Target: dTDP-4-dehydrorhamnose 3,5-epimerase, a bacterial enzyme: MPSPLRKRNFMKFIELPLQGAYLIEPDPSFDERGYFARTFCRDEFKAKGLVFEFIQMSTSFNEHKGQIRGMHFQKPPHLETKLVRCTKGALYDIIQDIREESKTFGKYAVIKLSQKNRRMLYIPKGFAHGFKTLEDSTEVFYMMDEIYDPGSAASTAENLESFFECRFKEYIFPTLKALV

Starting antibody Fv (VH and VL), numbered sequentially along each chain: VH: EVQLQQSGPELVQPGASVKISCKTSGYNFNVQDIHWVKQSHGKSLEWIGGIVPFYSDASYKQSFKDKATLTVDKSSSTAYMELNSLTSEDSAVYYCATALHYYWGQGTLVTVSA VL: DILLTQSPAILSVSPGERVSFSCRASQSVRSELHWFQQRINGSPRLLIEYADDLLSGIPSRFSGSGSGTDFTLTINSVESEDIADYYCQQRISSPYTFGSGTKLEIK

This is the structural model for those sequences.
Amino acid sequence: MPSPLRKRNFMKFIELPLQGAYLIEPDPSFDERGYFARTFCRDEFKAKGLVFEFIQMSTSFNEHKGQIRGMHFQKPPHLETKLVRCTKGALYDIIQDIREESKTFGKYAVIKLSQKNRRMLYIPKGFAHGFKTLEDSTEVFYMMDEIYDPGSAASTAENLESFFECRFKEYIFPTLKALV
Amino acid sequence: EVQLQQSGPELVQPGASVKISCKTSGYNFNVQDIHWVKQSHGKSLEWIGGIVPFYSDASYKQSFKDKATLTVDKSSSTAYMELNSLTSEDSAVYYCATALHYYWGQGTLVTVSA
Amino acid sequence: DILLTQSPAILSVSPGERVSFSCRASQSVRSELHWFQQRINGSPRLLIEYADDLLSGIPSRFSGSGSGTDFTLTINSVESEDIADYYCQQRISSPYTFGSGTKLEIK
């Protein structure tokens, strides 16, 4: 039988100015103890035309504030879709559209993910991904529709620390600025 | 660029109905809720309800359940709010807004003549 | 329904002054409290979400603080473009509710 709670707790999907990337917020149910929030629903993702069959889930734990990871991606034929959330602490997540035929090729979006805002970032194939932690002991959980393949793994790291220092002023969805 | 364009001002008689449109562009209409907010002159903002276009599932503040009806037209990316049995207390500016209220329409003034 | 009480109703300050807006909830809303600006003849504009997260494109002179029932919006150095009404909003439970509002005037 369908759960009445499931019908009342639809996740909120907000497309970013980079086509196919989404900010997703769970819809928590609060009580005196805390809250319950669904963080993935196959039916909701499928119905909205998003990837809904993730095959690998991982946790990244980061000891210190200011740690930077990325920009990561995998080359064809192992392009991946990611669903990313911050389960403890906070971070700035950055994605770059690297789809050569995209209207937004080379553009960036920066989104704050935190335990407090519970946000998730849906990153379609053809994006590079990185983040900078904003708190000590920041934990990131992500799901991928492709397994990790060392031969396809790639990154761009030139001036990444300088980039985050210069680019992380006041970027928050939905007023995100695309950066070149 | 996300845009919400509402229909123009309405001058209506008591007892009539009015249907306000909110045409959207610049994002995937089907996946993002649309909310409606009332602002009477000299008063604060009052949430009316919201609708999820993909599910055509609407929820309402209790005081508006018999006053407002929220619908969508997915093919035109347009949300609608119909207000029935209008009284002078329904005279207000009505806004549509996206999920989490990041983007707002310009507002629609409804005036119910005495 | 959760009542949000804003005080004072009107703030009159000189350019460059620091100003604070108060929002008090009738019950705990944890950190599920958001702030909006509405200029004359304008639509509401989201400034701060989750009590203290400043939206992109909002000047850094704006900040928010608080949790539970007591929340504050602060403008560190008021500018003439900040003339507006300011509203708090809770989204912890349906129906979503807005505060009574505070009008900012510049002398």

No laboratory measurements stand behind this page: the structures and the effects on binding are all computational predictions.

## Trial 1: VL position 30

The substitution was methionine in place of Arg30 in CDR-L1 of VL. In the parent, here the starting design, Arg30 packed against the target's Phe30 and hydrogen-bonded to the backbone of the target's Asp31 and Glu32.

The change was predicted to weaken binding by a wide margin, and the parent stayed as it was. The model did not settle on a reliable pose, so there are no new contacts to read. A likely reason is that methionine, though able to pack on a phenylalanine, has neither arginine's charge nor its capacity to hydrogen-bond.

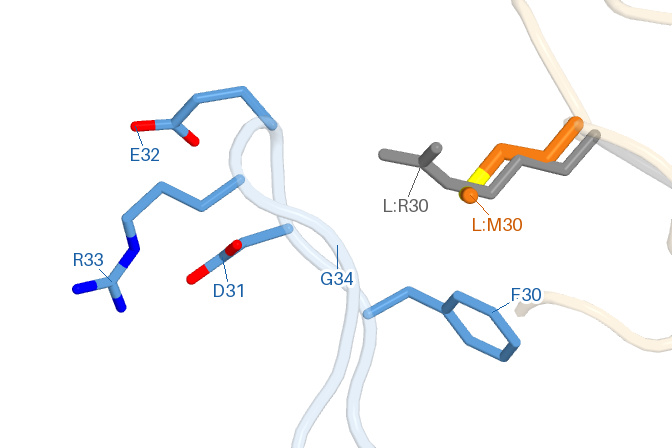
Methionine in place of VL Arg30, with the old side chain in gray, the new one in orange and target residues Phe30, Asp31, Glu32, Arg33 and Gly34 in blue. In every panel, a dashed line is a polar contact in that particular model; only those that persist from model to model count as bonds in the text.

## Trial 2: VL positions 49 and 50

Two neighboring VL residues changed together: arginine in place of Glu49, a framework residue, and glutamate in place of Tyr50 in CDR-L2. Glu49 had formed a salt bridge with the target's Arg119. Tyr50 had hydrogen-bonded to the target's Glu25 and packed on its Lys116 and Asn117.

The calculation strongly disfavored the pair, and the parent was kept. Again no dependable pose emerged. Each substitution set a charge near a target residue of the same sign, which may have caused repulsion, but the trial cannot divide the blame between them.

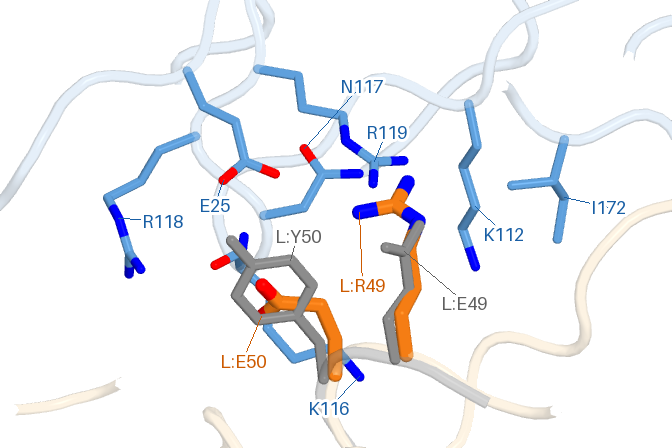
Arginine in place of VL Glu49 and glutamate in place of VL Tyr50, laid onto the earlier design's pose, with target residues including Glu25, Lys116, Asn117 and Arg119.

## Trial 3: VH position 99

Threonine in place of Ala99 was tried in CDR-H3 of VH. The alanine made only slight contact with the target's Lys12 and Ile14.

This version ranked better and became the parent. Thr99 was modelled packing more fully on the same two target residues, Lys12 and Ile14. The plain inference is size: threonine has more side chain to offer than alanine.

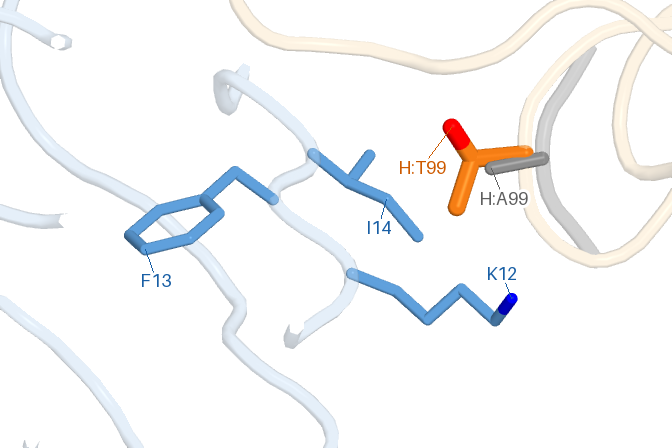
Threonine in place of VH Ala99, with target residues Lys12, Phe13 and Ile14.

## Trial 4: VH position 33

With Thr99 now in the parent, the next substitution was glycine in place of Asp33 in CDR-H1 of VH. Asp33 had formed a salt bridge with the target's Lys12.

Glycine was expected to hurt binding badly, so Asp33 was retained. The prediction gave no trustworthy placement for the variant. Glycine has no side chain and cannot replace the lost negative charge, which probably left Lys12 without its partner.

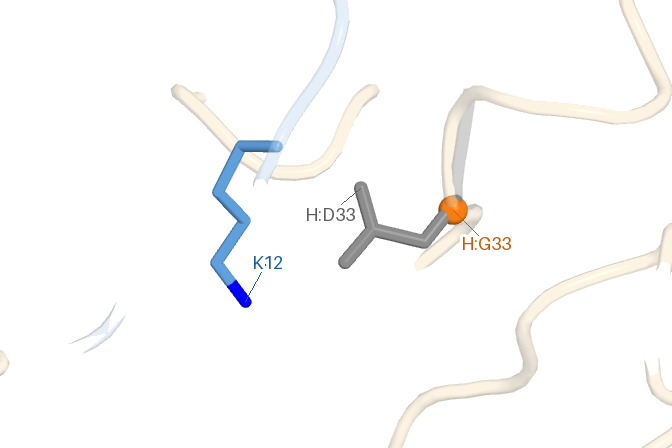
Glycine in place of VH Asp33, laid onto the earlier design's pose, with target residue Lys12.

## Trial 5: VL position 49

Here threonine took the place of Glu49 in the VL framework, on its own this time. The glutamate's contact was its salt bridge with the target's Arg119.

The predicted effect was close to nil, and the parent was left unchanged. Thr49 hydrogen-bonded to Arg119 instead. Elsewhere, VL Asp53 gained a hydrogen bond to the target's Asn117, while VH Asn28 lost one to the target's Tyr22. A small polar residue may be adequate beside Arg119, even without a charge.

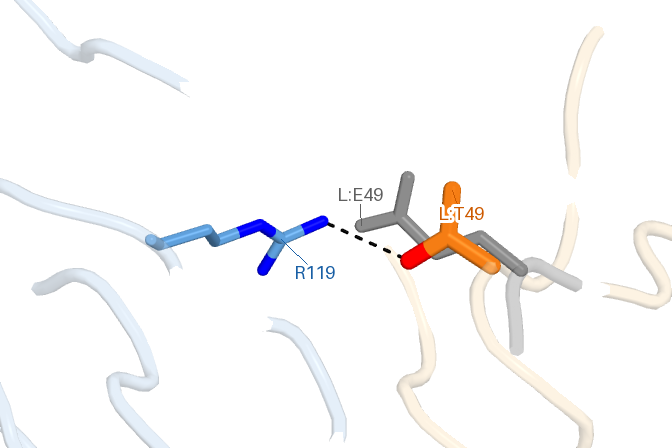
Threonine in place of VL Glu49, with target residue Arg119.

## Trial 6: VL position 53

The substitution was serine in place of Asp53 in CDR-L2 of VL. Asp53 packed on the target's Lys112 and formed a salt bridge with it.

Serine ranked worse, and Asp53 stayed in the parent. The new side chain still reached Lys112, but through a hydrogen bond alone. Losing the negative charge opposite a lysine is the likely cost.

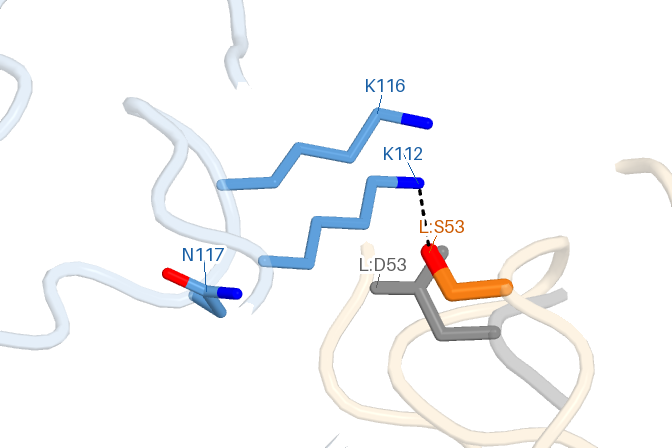
Serine in place of VL Asp53, with target residues Lys112, Lys116 and Asn117.

## Trial 7: VH position 57 and VL position 50

This trial joined leucine in place of Asp57 in CDR-H2 of VH with aspartate in place of Tyr50 in CDR-L2 of VL. Asp57 had packed on the target's Phe10. Tyr50 had hydrogen-bonded to the target's Glu25 and packed on Glu25, Lys116 and Asn117.

Together they were predicted to diminish binding severely, and neither was carried forward. No confident arrangement was found. An acid at VL position 50 would again sit near the acidic Glu25, a possible source of repulsion, though the contribution of Leu57 was not isolated.

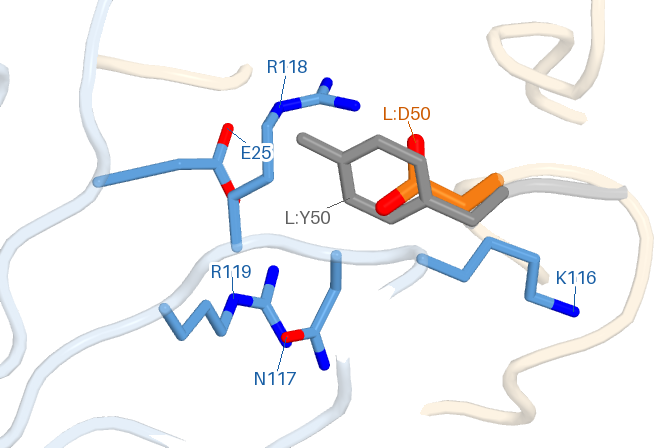
Aspartate in place of VL Tyr50, laid onto the earlier design's pose, with target residues Glu25, Lys116, Asn117, Arg118 and Arg119.

## Trial 8: VL position 96

Aspartate in place of Tyr96 was tested in CDR-L3 of VL. The tyrosine had only marginal contact with the target's Lys12.

The design ranked about level with its parent, which was kept. Asp96 held no lasting contact with the target, while VH Tyr102 gained packing on the target's Pro174. With so little touching the target at this position before or after, a small effect is unsurprising.

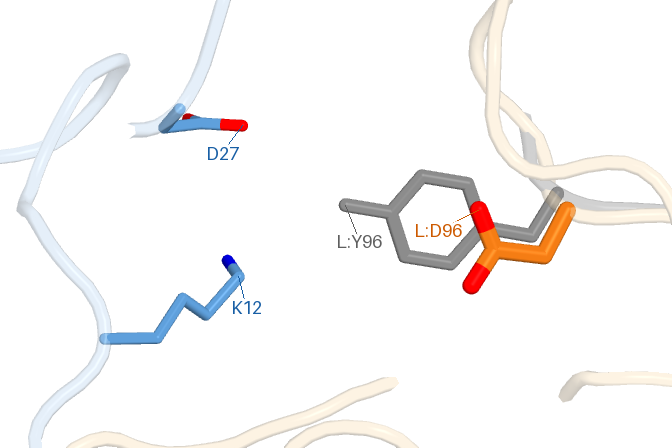
Aspartate in place of VL Tyr96, with target residues Lys12 and Asp27.

## Trial 9: VH position 27

Asparagine replaced Tyr27 in CDR-H1 of VH. Tyr27 had little direct contact with the target, only grazing Glu15.

Binding was predicted to weaken, and the tyrosine was kept. Asn27 touched Glu15 just as lightly, so the direct contacts do not explain the result. Its neighbors did change: VH Asn28 lost its backbone hydrogen bond to Glu15 and its hydrogen bond to the target's Tyr22, and VH Gln32 lost packing on the target's Phe13. VH Asp33 gained packing on Lys12. The larger tyrosine may help to support this loop.

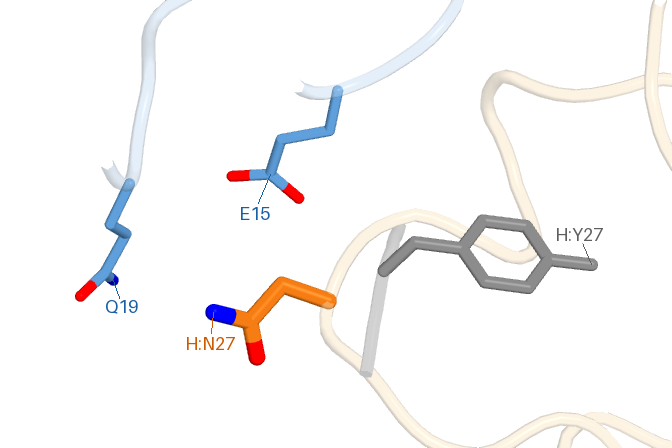
Asparagine in place of VH Tyr27, with the old binder laid onto the new pose and target residues Glu15 and Gln19.

## Trial 10: VH position 103 and VL position 53

Two substitutions were combined: phenylalanine in place of Tyr103 in CDR-H3 of VH, and threonine in place of Asp53 in CDR-L2 of VL. Tyr103 had no lasting contact with the target, whereas Asp53 packed on and formed a salt bridge with the target's Lys112.

The pair ranked far worse, and the parent remained in place. The model offered no reliable pose. Losing the acid opposite Lys112 is a plausible contributor, in keeping with the serine result at the same position, but the effect of Phe103 cannot be separated from it.

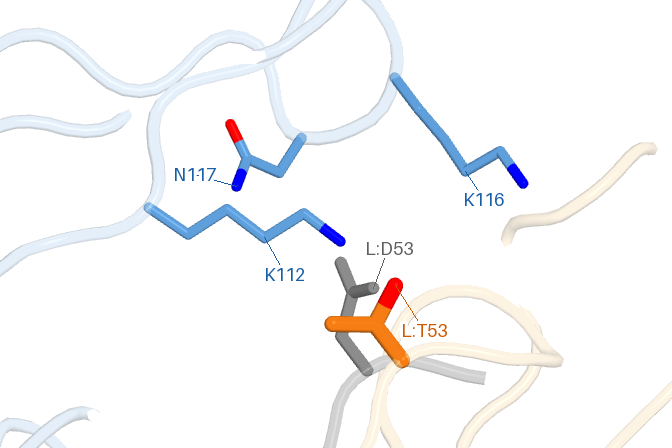
Threonine in place of VL Asp53, with target residues Lys112, Lys116 and Asn117.

## Trial 11: VL position 56

Methionine took the place of Ser56 in CDR-L2 of VL. The serine had slight contact with the target's Ile172.

The calculation saw no real difference, so Ser56 was kept. Met56 packed on a different group of target residues: Phe168, Lys169 and Tyr171. The longer, nonpolar side chain found more to touch, yet the contacts do not show why this brought no predicted gain.

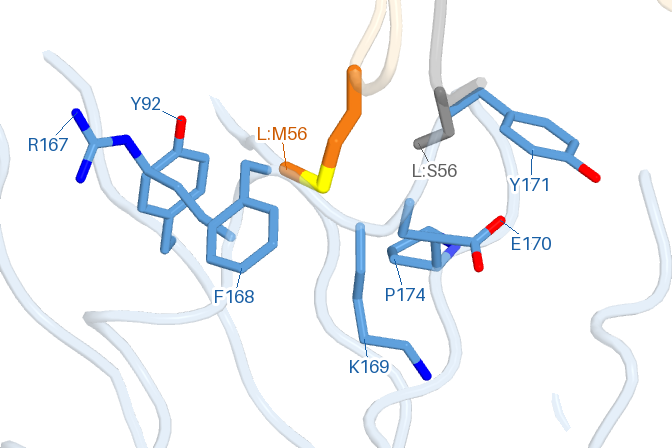
Methionine in place of VL Ser56, with target residues including Phe168, Lys169, Tyr171 and Pro174.

## Trial 12: VH position 54

The substitution was valine in place of Phe54 in CDR-H2 of VH. Phe54 packed on the target's Ala47.

Valine was favored by the calculation and entered the parent. Val54 packed on the target's Lys48 instead. Nearby, VH Tyr55 gained packing on both Ala47 and Lys48, and the backbone of VH Val31 gained a hydrogen bond to Lys48. The smaller side chain may have made room for Tyr55 to come closer.

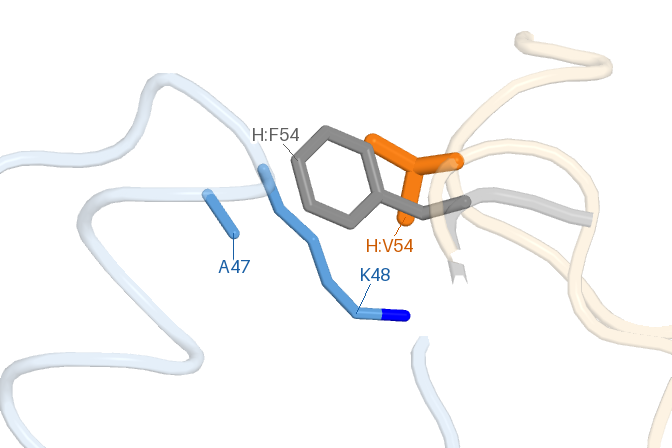
Valine in place of VH Phe54, with target residues Ala47 and Lys48.

## Trial 13: VL position 96

Histidine was placed at VL position 96 in CDR-L3, replacing Tyr96. The tyrosine made faint contact with the target's Lys12 and Asp27.

Predicted binding was essentially unchanged, and the parent kept its tyrosine. His96 had no steady contact with the target. As with aspartate here, the position seems too loosely engaged for the substitution to matter much.

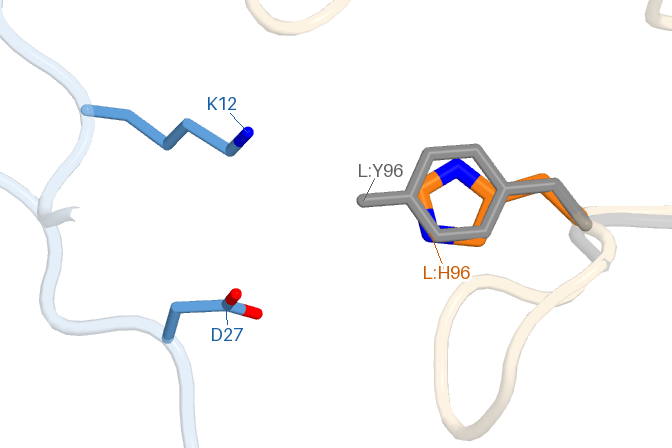
Histidine in place of VL Tyr96, with target residues Lys12 and Asp27.

## Trial 14: VH position 99

Alanine in place of Thr99 returned this CDR-H3 position of VH to its starting residue. Thr99 packed on the target's Lys12 and Ile14.

The two versions ranked about the same, so Thr99 stayed. Ala99 still packed on Ile14 but not on Lys12, and VH Gln32 lost packing on the target's Phe13. The advantage threonine showed earlier did not clearly hold once Val54 was present, so its value may be small or depend on context.

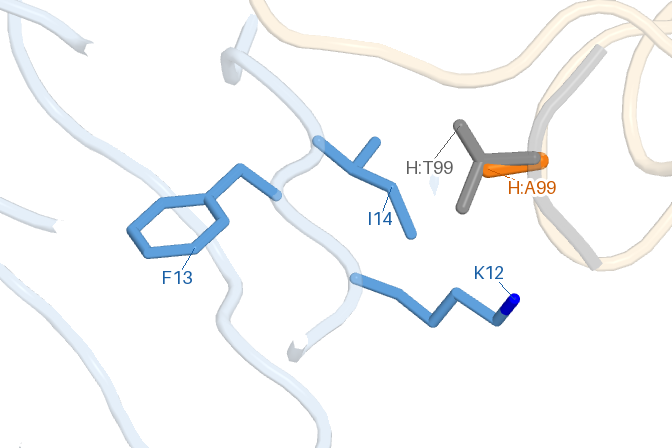
Alanine in place of VH Thr99, with target residues Lys12, Phe13 and Ile14.

## Trial 15: VH position 31

Aspartate in place of Val31 was tried in CDR-H1 of VH. Val31 packed on the target's Tyr22 and Lys48, and its backbone hydrogen-bonded to Lys48.

The change was expected to hurt, and the parent was retained. Asp31 did form a salt bridge with Lys48 and packed on the target's Phe13, but the whole pose shifted. VH Asn28 lost its hydrogen bonds to Glu15 and Tyr22, and VH Gln32 its packing on Phe13; VL Arg30 gained packing on the target's Gly34. The new charge pair apparently did not make up for these losses.

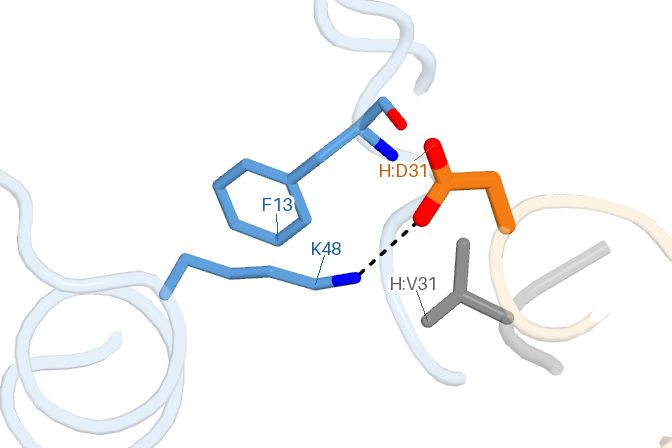
Aspartate in place of VH Val31, with the old binder laid onto the new pose and target residues Phe13 and Lys48.

## Trial 16: VH position 55 and VL position 56

Phenylalanine in place of Tyr55 in CDR-H2 of VH was paired with isoleucine in place of Ser56 in CDR-L2 of VL. Tyr55 packed on the target's Phe10, Ala47 and Lys48; Ser56 had no steady contact.

The pair was predicted to strengthen binding, and both substitutions entered the parent. Phe55 kept its packing and added the target's Glu44. Ile56 packed on the target's Ile172 and Thr175, with a backbone-to-backbone hydrogen bond to Leu176. VH Tyr103 also gained a hydrogen bond to the backbone of the target's Ala178. More nonpolar contact is a reasonable explanation, but the gain belongs to the pair.

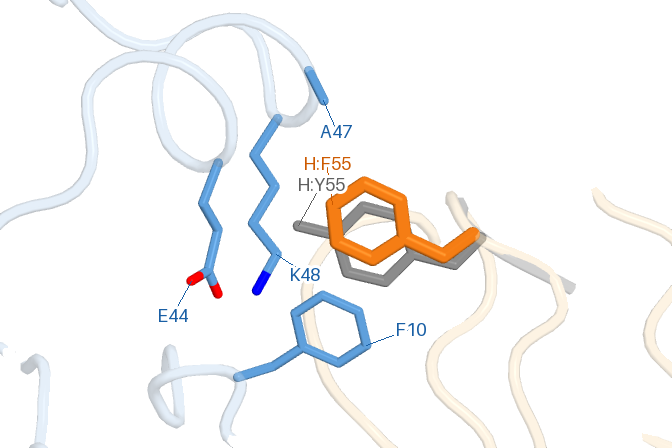
Phenylalanine in place of VH Tyr55, with target residues Phe10, Glu44, Ala47 and Lys48.

## Trial 17: VL positions 31 and 56

Both substitutions were in VL: glutamate in place of Ser31 in CDR-L1 and serine in place of Ile56 in CDR-L2. Ser31 only skimmed the target's Lys116, while Ile56 packed on Ile172 and Thr175 and shared the backbone hydrogen bond with Leu176.

This combination ranked worse, and the parent was kept. Glu31 packed on Lys116, but Ser56 made only slight contact with the target's Pro174 and Thr175. VH Tyr102 and Tyr103 lost packing on the target's Leu179, and Tyr103 its hydrogen bond to Ala178. Less nonpolar contact around position 56 may account for the drop, though Glu31 was not tested alone.

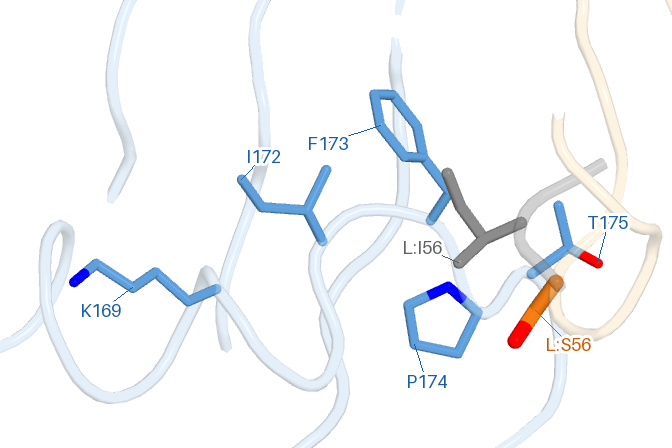
Serine in place of VL Ile56, with target residues Lys169, Ile172, Phe173, Pro174 and Thr175.

## The best design

The best design was the one from trial 16, with Thr99, Val54 and Phe55 in VH and Ile56 in VL. It was predicted to bind far better than the start, with moderate confidence in its modelled interface.

Final sequence: VH: EVQLQQSGPELVQPGASVKISCKTSGYNFNVQDIHWVKQSHGKSLEWIGGIVPVFSDASYKQSFKDKATLTVDKSSSTAYMELNSLTSEDSAVYYCATTLHYYWGQGTLVTVSA VL: DILLTQSPAILSVSPGERVSFSCRASQSVRSELHWFQQRINGSPRLLIEYADDLLIGIPSRFSGSGSGTDFTLTINSVESEDIADYYCQQRISSPYTFGSGTKLEIK

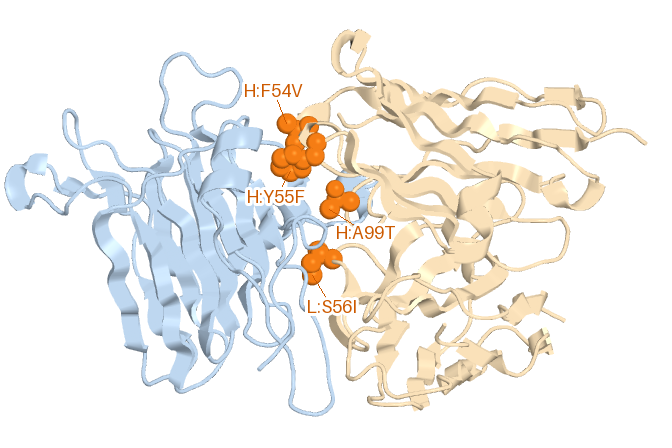
The whole final complex, with the target in pale blue, the binder in pale orange and the side chains that differ from the start as orange spheres.

## What this target wants from a binder

The predictions favor acids opposite the target's lysines. VH Asp33 faces Lys12 and VL Asp53 faces Lys112; glycine at the first and serine at the second both ranked worse. Proximity to a lysine is not enough, however: VH position 31 favored valine over aspartate, even though the acid paired with Lys48.

VL position 30 favors arginine, which can both pack on the target's Phe30 and hydrogen-bond to the neighboring backbone. VL position 50 appears to suit tyrosine. Acids there should be avoided near Glu25, though both were tested only alongside other substitutions. VL position 49 accepted threonine as well as glutamate next to Arg119; arginine there looks risky but was never tried alone.

Nonpolar side chains suit two patches. Around the target's Phe10, Ala47 and Lys48, valine at VH position 54 was favored over phenylalanine, with an aromatic residue beside it at position 55. Near Ile172 and Thr175, isoleucine at VL position 56 looks promising, but it was only ever judged in combination, and methionine alone gave no gain.

VH position 27 favors tyrosine despite its sparse contacts. Threonine or alanine will serve at VH position 99, and VL position 96 tolerated every residue tried.